The surface this binder covers is mostly helical and rich in arginine, with a histidine, a tyrosine and an isoleucine set among the positive charges. It belongs to an HTH merR-type domain-containing protein from Actinomycetes, and our sequence may be just one domain of it.

Here is the target: MAEAAKATGVSAHTLRYYERVDLMLERVSRAPSSHRRYDDVDLRWVGTLTALRRTGMPIRQIARYAALVRAGDGNEAQRLDLLAAHRRLVAERLEEVRRHLTAIDNKIDIYRKKVDD

And here is the starting minibinder, 69 residues long: GKSEKEIIAEAVQDMLEKYGYNPYILQKLIEEYLDEYDLDEDAEDILFDAMLYIEDKDWDKLEKLLASV

The two are predicted to dock like this:
């Protein structure tokens, strides 16, 4: 766990959380000592989960994506549809932030004009 | 005193009282709590379940979880 946390840049609690909510590609049996070794595929997958989570993708949607990957080849269109739907939500948030920035710029322009006088 | 489970349940209740039912804030506070304190696995599992219910906005399950400790 500690070695995987160092290698992935996420905390040990985060790795345990991913396992508990069934985001890993393979079920991980724990030794009686609670020790688990992550291989290179696992480490790359943790990076993918972390990246998706940072985009605001809900755990439930990430779990649906993980299930499609576990199912193997042949469902790439479903994976695409899921990611494309999330992309649309992220794009909507980007436009909202852009509108907020414009609103602030308008206020700044009002006071910049007064200060320049 | 209070068990570790009771302490974390009270901490989450305090977060709810202070910040309301805001999934982003509550998730962030619980993750910070997990980073700050060295909890046993049973206590961590409660917080993991809480974070899942918060993300799903399943406030009824969250309240039942907190009351059950």
């Amino acid at each position: 766990m500690a070695e995987a946390a160092k290698a992935t840049g996420v905390s040990a609690h985060t790795l345990r959380y991913y396992e508990r909510v069934d985001l890993m590609l393979e079920r991980v049996s724990r030794a009686p000592s609670s020790h688990r070794r992550y291989d290179d595929v696992d480490l790359r997958w943790v990076g993918t989960l972390t990246a998706l989570r940072r985009t605001g993708m809900p755990i439930r949607q990430i779990a649906r994506y993980a299930a499609l990957v576990r199912a193997g080849d042949g469902n790439e269109a479903q994976r695409l549809d899921l990611l494309a739907a999330h992309r649309r939500l992220v794009a909507e948030r980007l436009e909202e932030v852009r509108r907020h920035l414009t609103a602030i710029d308008n206020k700044i322009d009002i006071y910049r004009k007064k200060v320049d006088d | 005193g209070k068990s570790e489970k009771e302490i974390i349940a009270e901490a989450v209740q305090d977060m709810l009282e202070k910040y309301g039912y805001n999934p982003y804030i509550l998730q962030k506070l619980i993750e910070e709590y997990l980073d700050e304190y060295d909890l046993d696995e049973d206590a961590e599992d409660i917080l993991f379940d809480a974070m899942l219910y918060i993300e799903d906005k399943d406030w009824d399950k969250l309240e039942k979880l907190l009351a059950s400790v």

Every structure and outcome we discuss is a computed prediction, and none has been checked by experiment.

The binder's third helix makes most of the contacts. Its Phe48 lies against target His13, Arg16, Tyr17 and Arg20, while acidic side chains from the second and third helices pair with the target's arginines. Each design is built on the best one so far, which we call the reference, and is compared with it. We begin with the starting sequence in that role.

## Tyr24 to Phe

Changing Tyr24 to Phe, in the binder's second helix, is predicted to be tolerated, with about the same rank. Neither ring makes steady contact with the target, so the hydroxyl seems to have no job at the interface. We keep the starting reference.

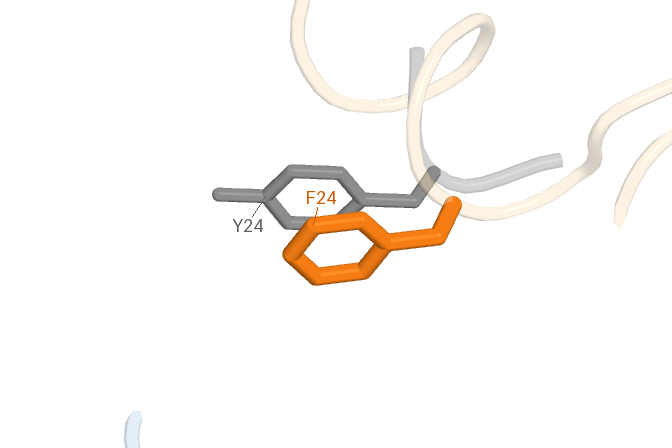
Tyr24 to Phe, with the old side chain in gray and the new in orange; target residues, blue in other close-ups, are too distant to appear. Throughout, dashed lines are the polar contacts of just the one model drawn; only those that persist from model to model count as bonds in the text.

## Positions 31, 49 and 51

This design combines Glu31 to Lys, Asp49 to Asn and Met51 to Gln, and it ranks far lower. In the reference, Glu31 on the second helix forms a salt bridge with target Arg53. On the third, Asp49 pairs with target Arg20 and Met51 rests against target Tyr17. The variant cannot be placed reliably on the target. Trading away two acids and adding a lysine plausibly suits this positive surface poorly, but we cannot separate the three effects.

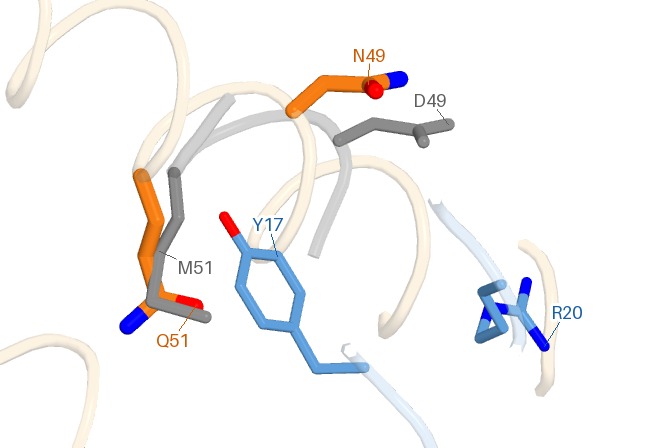
Asp49 to Asn and Met51 to Gln, beside target Tyr17 and Arg20.

## Glu31 to Gln

On its own, Glu31 to Gln is predicted to be damaging. Glutamine has nearly the same shape but cannot form the salt bridge to target Arg53, and the binder's placement becomes uncertain. This suggests that the charge itself matters.

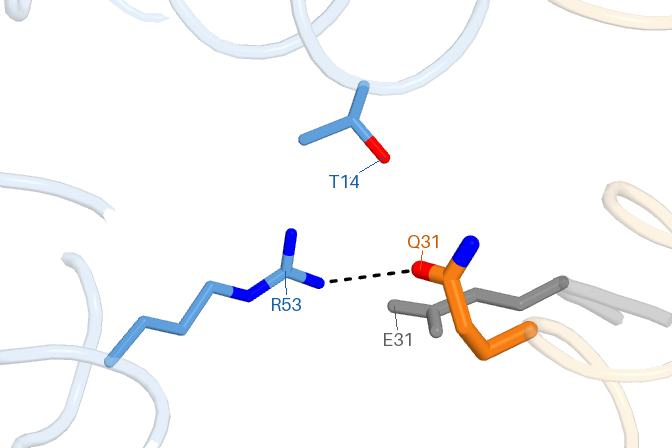
Glu31 to Gln, near target Thr14 and Arg53.

## Positions 31, 48 and 52

With Glu31 to Gly, Phe48 to Val and Leu52 to Phe, the design ranks worse. No dependable complex emerges, so we reason from the old contacts. The acid facing target Arg53 disappears, the central ring shrinks to a small branch, and a bulkier group replaces the third-helix leucine touching target Ile59. Any of these could contribute.

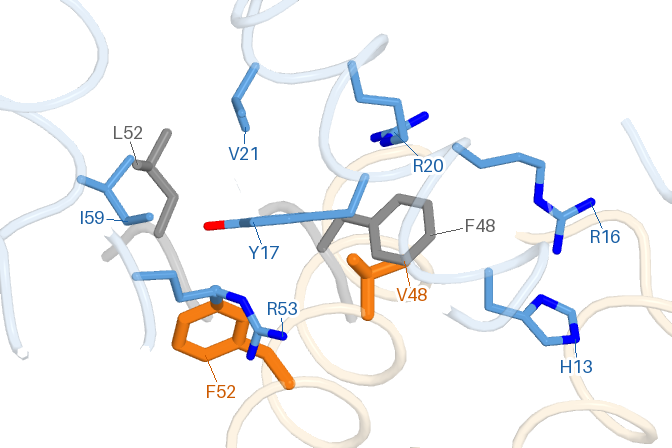
Phe48 to Val and Leu52 to Phe, among target residues including His13, Tyr17, Arg20 and Ile59.

## Glu44 to Gln

In the third helix, Glu44 to Gln is predicted to be harmless. The glutamate makes a hydrogen bond to target His13 and a salt bridge to target Arg16. Glutamine instead hydrogen-bonds to Arg16, and the binder's Glu41 picks up a salt bridge to that arginine, which may compensate. With no gain in rank, the reference stays.

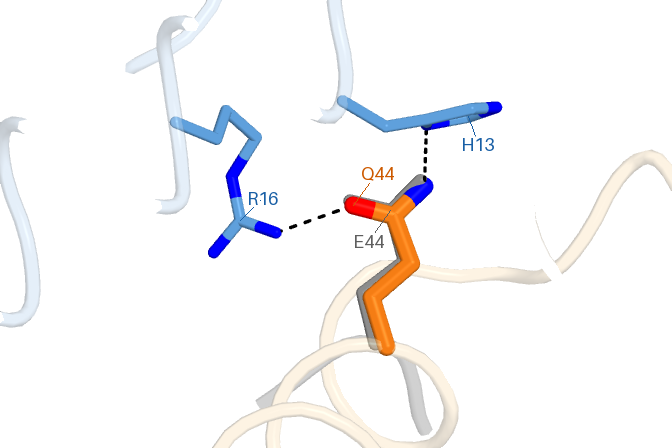
Glu44 to Gln, with target His13 and Arg16.

## Positions 41, 45 and 55

Changing Glu41 to His, Asp45 to Ser and Glu55 to Ile, all along the third helix, lowers the rank. Originally, Glu41 pairs with target Arg30, Asp45 with target Arg16 and Arg20, and Glu55 hydrogen-bonds to the backbone of target Ile59. The variant has no trustworthy placement, perhaps because so much complementary charge goes at once.

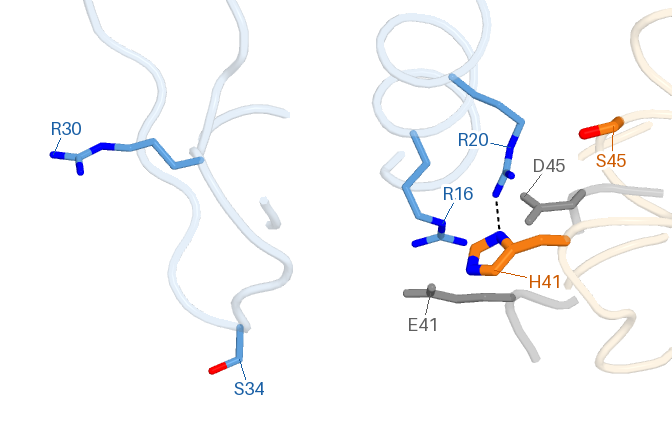
Glu41 to His and Asp45 to Ser, near target Arg16, Arg20, Arg30 and Ser34.

## Glu44 to Tyr

A design carrying Glu44 to Tyr is predicted to bind worse. The model no longer settles on an arrangement for the two proteins. Since glutamine is tolerated here, lost charge is unlikely to be the whole explanation; the large ring may fit poorly beside target His13 and Arg16.

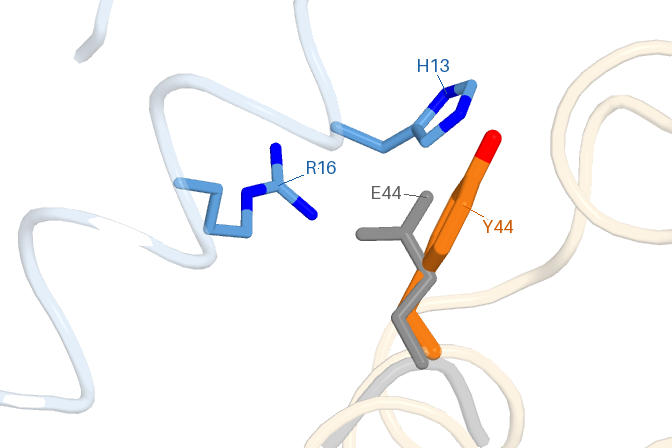
Glu44 to Tyr, next to target His13 and Arg16.

## Positions 31, 45 and 48

Together, Glu31 to Asp, Asp45 to Ile and Phe48 to Asp are predicted to be harmful. They shorten the acid reaching target Arg53, remove a partner of target Arg16 and Arg20, and replace the central ring with a small carboxylate. The resulting complex is uncertain. Net charge is unchanged, so a negative binder alone is apparently not enough.

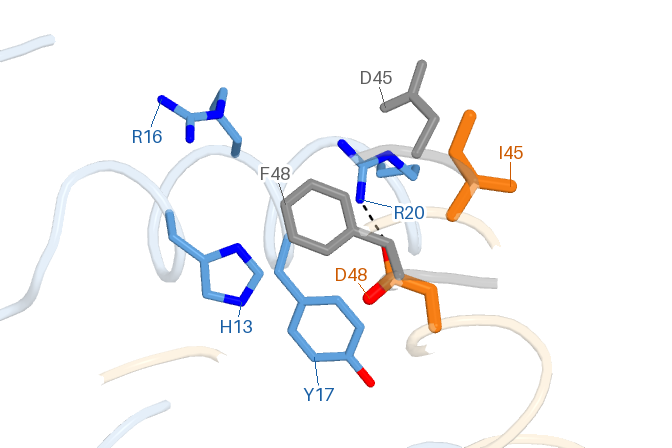
Phe48 to Asp and Asp45 to Ile, facing target His13, Arg16, Tyr17 and Arg20.

## Positions 45, 52 and 55

The combination of Asp45 to Tyr, Leu52 to Phe and Glu55 to Arg ranks lower. It removes the aspartate's salt bridges to target Arg16 and Arg20 and enlarges two residues that touch target Ile59. Both bulk and charge are suspects, but there is no reliable structure to decide between them.

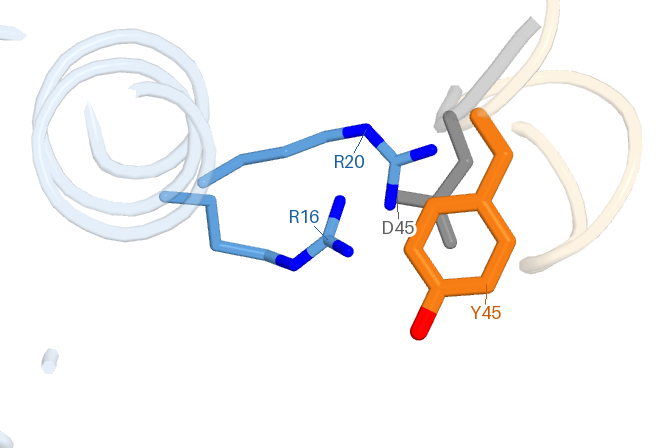
Asp45 to Tyr, overlaid on the reference's pose beside target Arg16 and Arg20.

## Positions 24, 45 and 52

Here we have Tyr24 to Phe, Asp45 to Glu and Leu52 to Gln, and the design ranks higher. Phe24 still makes no steady contact. Glu45 keeps the salt bridge to target Arg20 but gives up Arg16. Gln52 retains the contact with target Ile59, adds target Val21, and hydrogen-bonds through its own backbone to target Tyr17.

The neighbours adjust too. Binder Glu55 loses its contacts with target Pro58 and the Ile59 backbone but gains a salt bridge to target Arg53, while binder Asp56 takes up a hydrogen bond to that backbone. The gain may come from this rearrangement, though no single change can claim it. All three carry forward into the new reference.

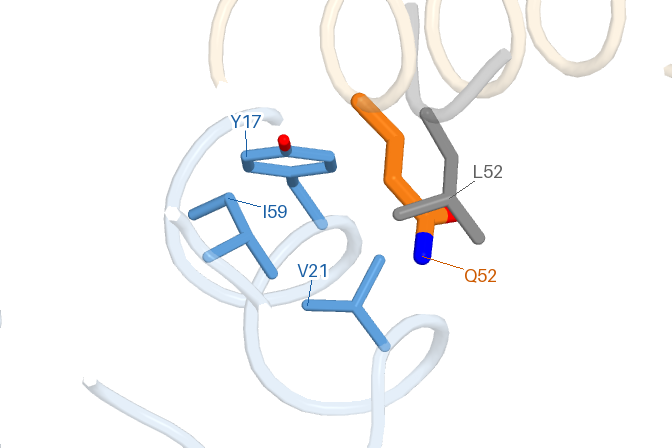
Leu52 to Gln, with target Tyr17, Val21 and Ile59.

## Asp35 to Ala

On the second helix, Asp35 to Ala is predicted to be severely damaging. In the current reference, the aspartate lies against target His13 and hydrogen-bonds to it. Alanine's methyl group cannot make that bond, which may be why the binder loses its well-defined position.

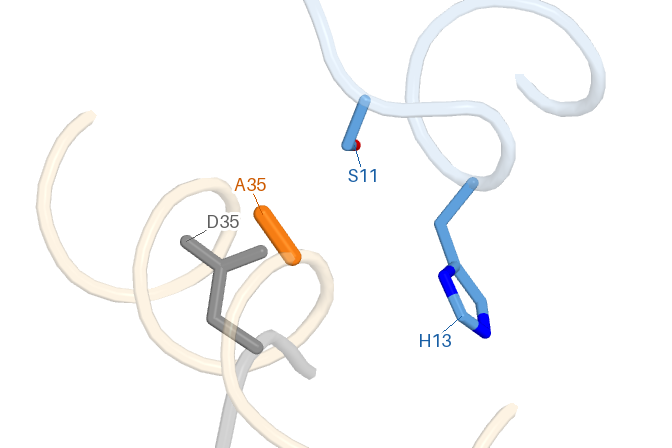
Asp35 to Ala, near target Ser11 and His13.

## Ile30 to Val

Changing Ile30 to Val trims one carbon from a second-helix side chain, and the design ranks far higher. Neither residue touches the target steadily. Elsewhere, binder Glu55 gains a hydrogen bond to target Tyr17. The helices may settle a little differently, but the contacts do not really explain so large an effect. Val30 joins the reference.

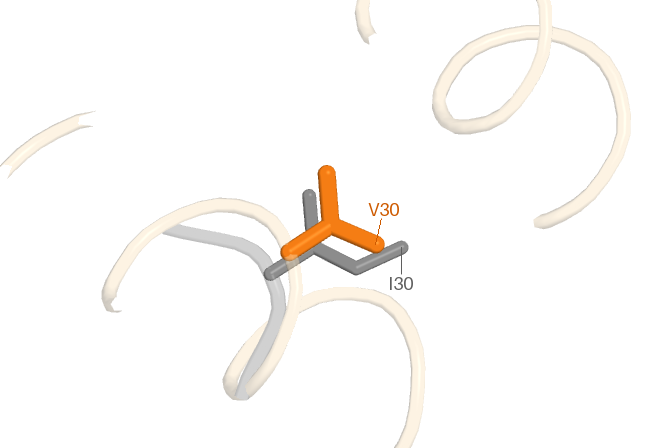
Ile30 to Val, with no target residue near enough to draw.

## Asp56 to Val

With Asp56 to Val, at the end of the third helix, the design is predicted to bind far worse. The aspartate hydrogen-bonds to the backbone of target Ile59 and Arg60 and forms a salt bridge with Arg60. A valine side chain can do neither, a likely reason that no convincing complex appears.

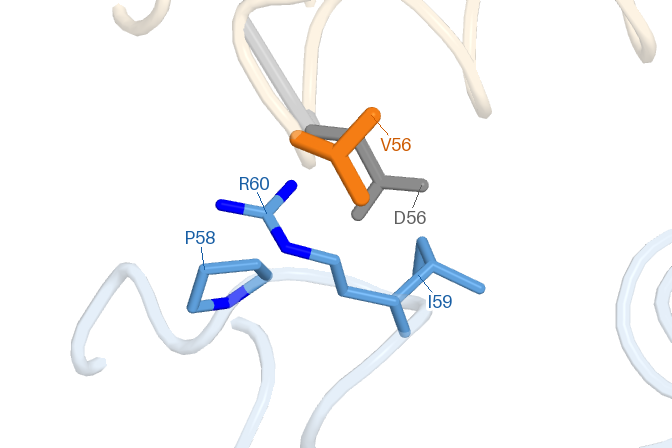
Asp56 to Val, overlaid on the reference's pose near target Pro58, Ile59 and Arg60.

## Asp49 to Glu

Lengthening Asp49 to Glu leaves the rank about level. The salt bridge to target Arg20 gives way to a glancing contact, while binder Gln52 gains a hydrogen bond to that arginine. Having several possible partners for Arg20 may cushion the change. The reference keeps Asp49.

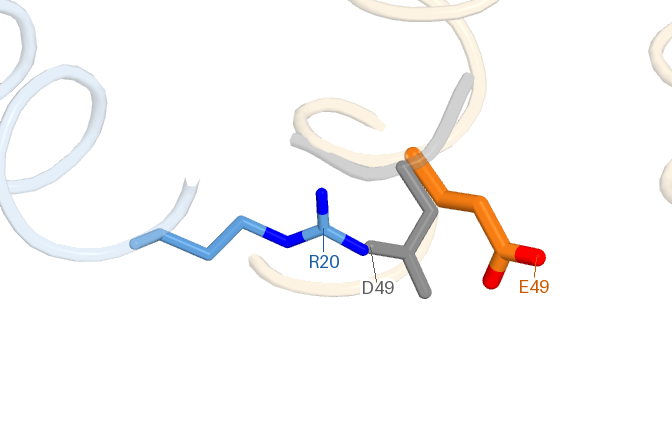
Asp49 to Glu, beside target Arg20.

## Gln52 to Phe

Gln52 to Phe is predicted to be very harmful. The ring still touches target Val21 and Ile59, but the backbone hydrogen bond to target Tyr17 is gone. Binder Asp56 also loses two hydrogen bonds, to target Ile59 and Arg60. One reading is that the bulky ring disturbs this neighbour, a helical turn away.

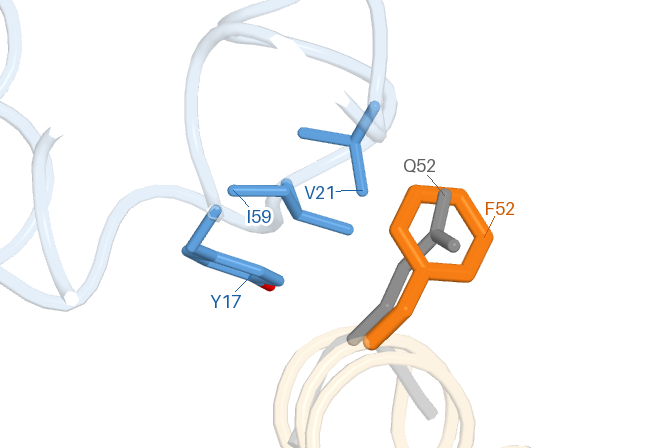
Gln52 to Phe, against target Tyr17, Val21 and Ile59.

## Glu55 to Tyr

After changing Glu55 to Tyr, the design ranks far worse. The glutamate hydrogen-bonds to target Tyr17, pairs with target Arg53 and leans on target Ile59. Tyrosine is neutral and larger, so it probably cannot serve all three, and the binder's position is left unresolved.

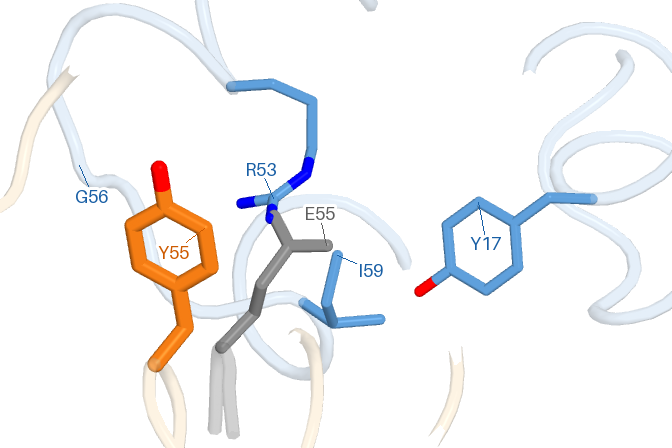
Glu55 to Tyr, among target Tyr17, Arg53, Gly56 and Ile59.

## Gln52 to Val

Gln52 to Val is predicted to be tolerated, ranking about the same. Valine rests against target Tyr17, without the backbone hydrogen bond or the contacts with target Val21 and Ile59. Those interactions therefore seem replaceable, which supports bulk as the trouble with phenylalanine. Gln52 stays in the reference.

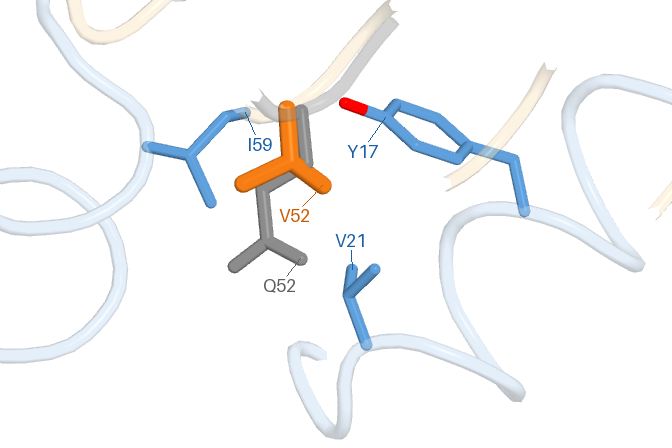
Gln52 to Val, with target Tyr17, Val21 and Ile59.

## Gln27 to Thr

In the second helix, Gln27 to Thr is predicted to be advantageous. Both side chains only graze target Arg53, but nearby binder Phe24 gains a contact with target Thr55. The benefit may be indirect, with the shorter residue letting that ring approach. This design becomes the reference.

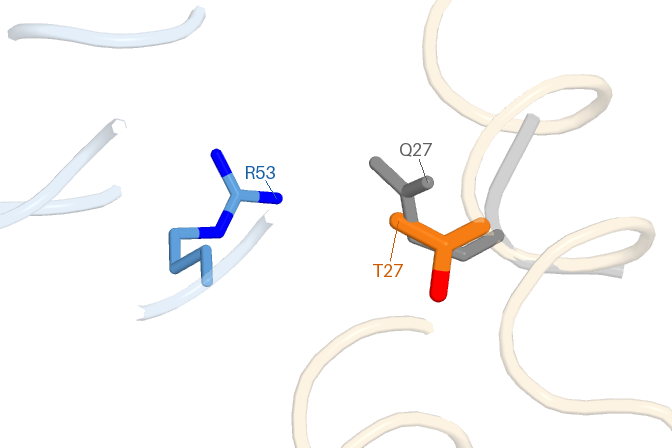
Gln27 to Thr, near target Arg53.

## Positions 27, 52 and 55

Combining Thr27 to Tyr, Gln52 to Ile and Glu55 to Trp gives a much lower rank. The complex is too uncertain to read new contacts from. Losing the glutamate's bonds to target Tyr17 and Arg53 is a plausible cause, as with tyrosine at position 55, although the other two changes may contribute. None is kept.

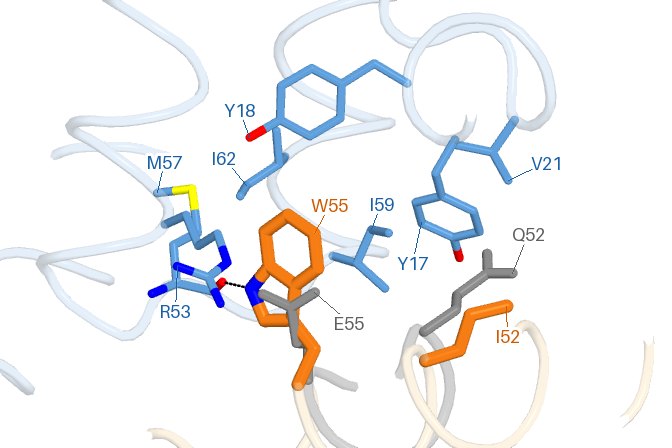
Glu55 to Trp and Gln52 to Ile, among target residues including Tyr17, Val21, Arg53 and Ile59.

## What this target wants

The best design overall carries Tyr24 to Phe, Gln27 to Thr, Ile30 to Val, Asp45 to Glu and Leu52 to Gln. It ranks far higher than the start, and its interface is predicted with confidence.

Its sequence is: GKSEKEIIAEAVQDMLEKYGYNPFILTKLVEEYLDEYDLDEDAEEILFDAMQYIEDKDWDKLEKLLASV

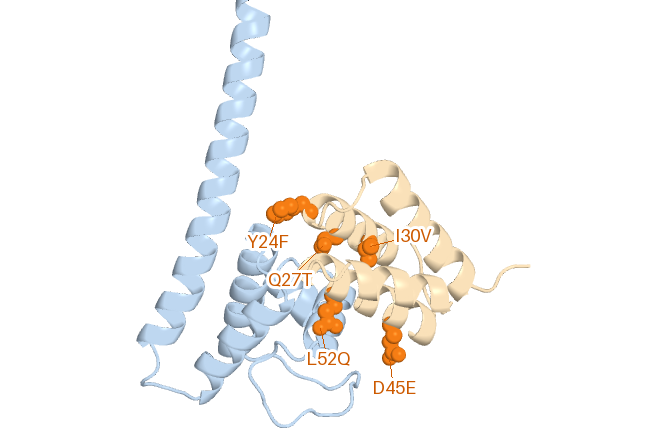
The whole final complex, with the target in pale blue, the binder in pale orange and the side chains that differ from the start as orange spheres.

The predictions favor precisely placed acids on the binder: Glu31 facing target Arg53, Asp35 at target His13, Glu55 between target Tyr17 and Arg53, and Asp56 at the backbone of target Ile59 and Arg60. At each, the single replacement tried lowers the rank. Binder Phe48 and Met51 supply hydrophobic contact around target Tyr17, and Glu45 pairs with target Arg20, although none of these three positions is tested alone.

Other binder positions allow some freedom: glutamate or glutamine at 44, either acid at 49, and glutamine or valine at 52. On the second helix, the predictions prefer the smaller Thr27 and Val30 despite their having little or no direct contact, and in that setting Phe24 lies against target Thr55, Gly56 and Arg93. What they disfavor is stripping the key acids from a binder that faces so many arginines, or putting aromatic rings at positions 44, 52 and 55.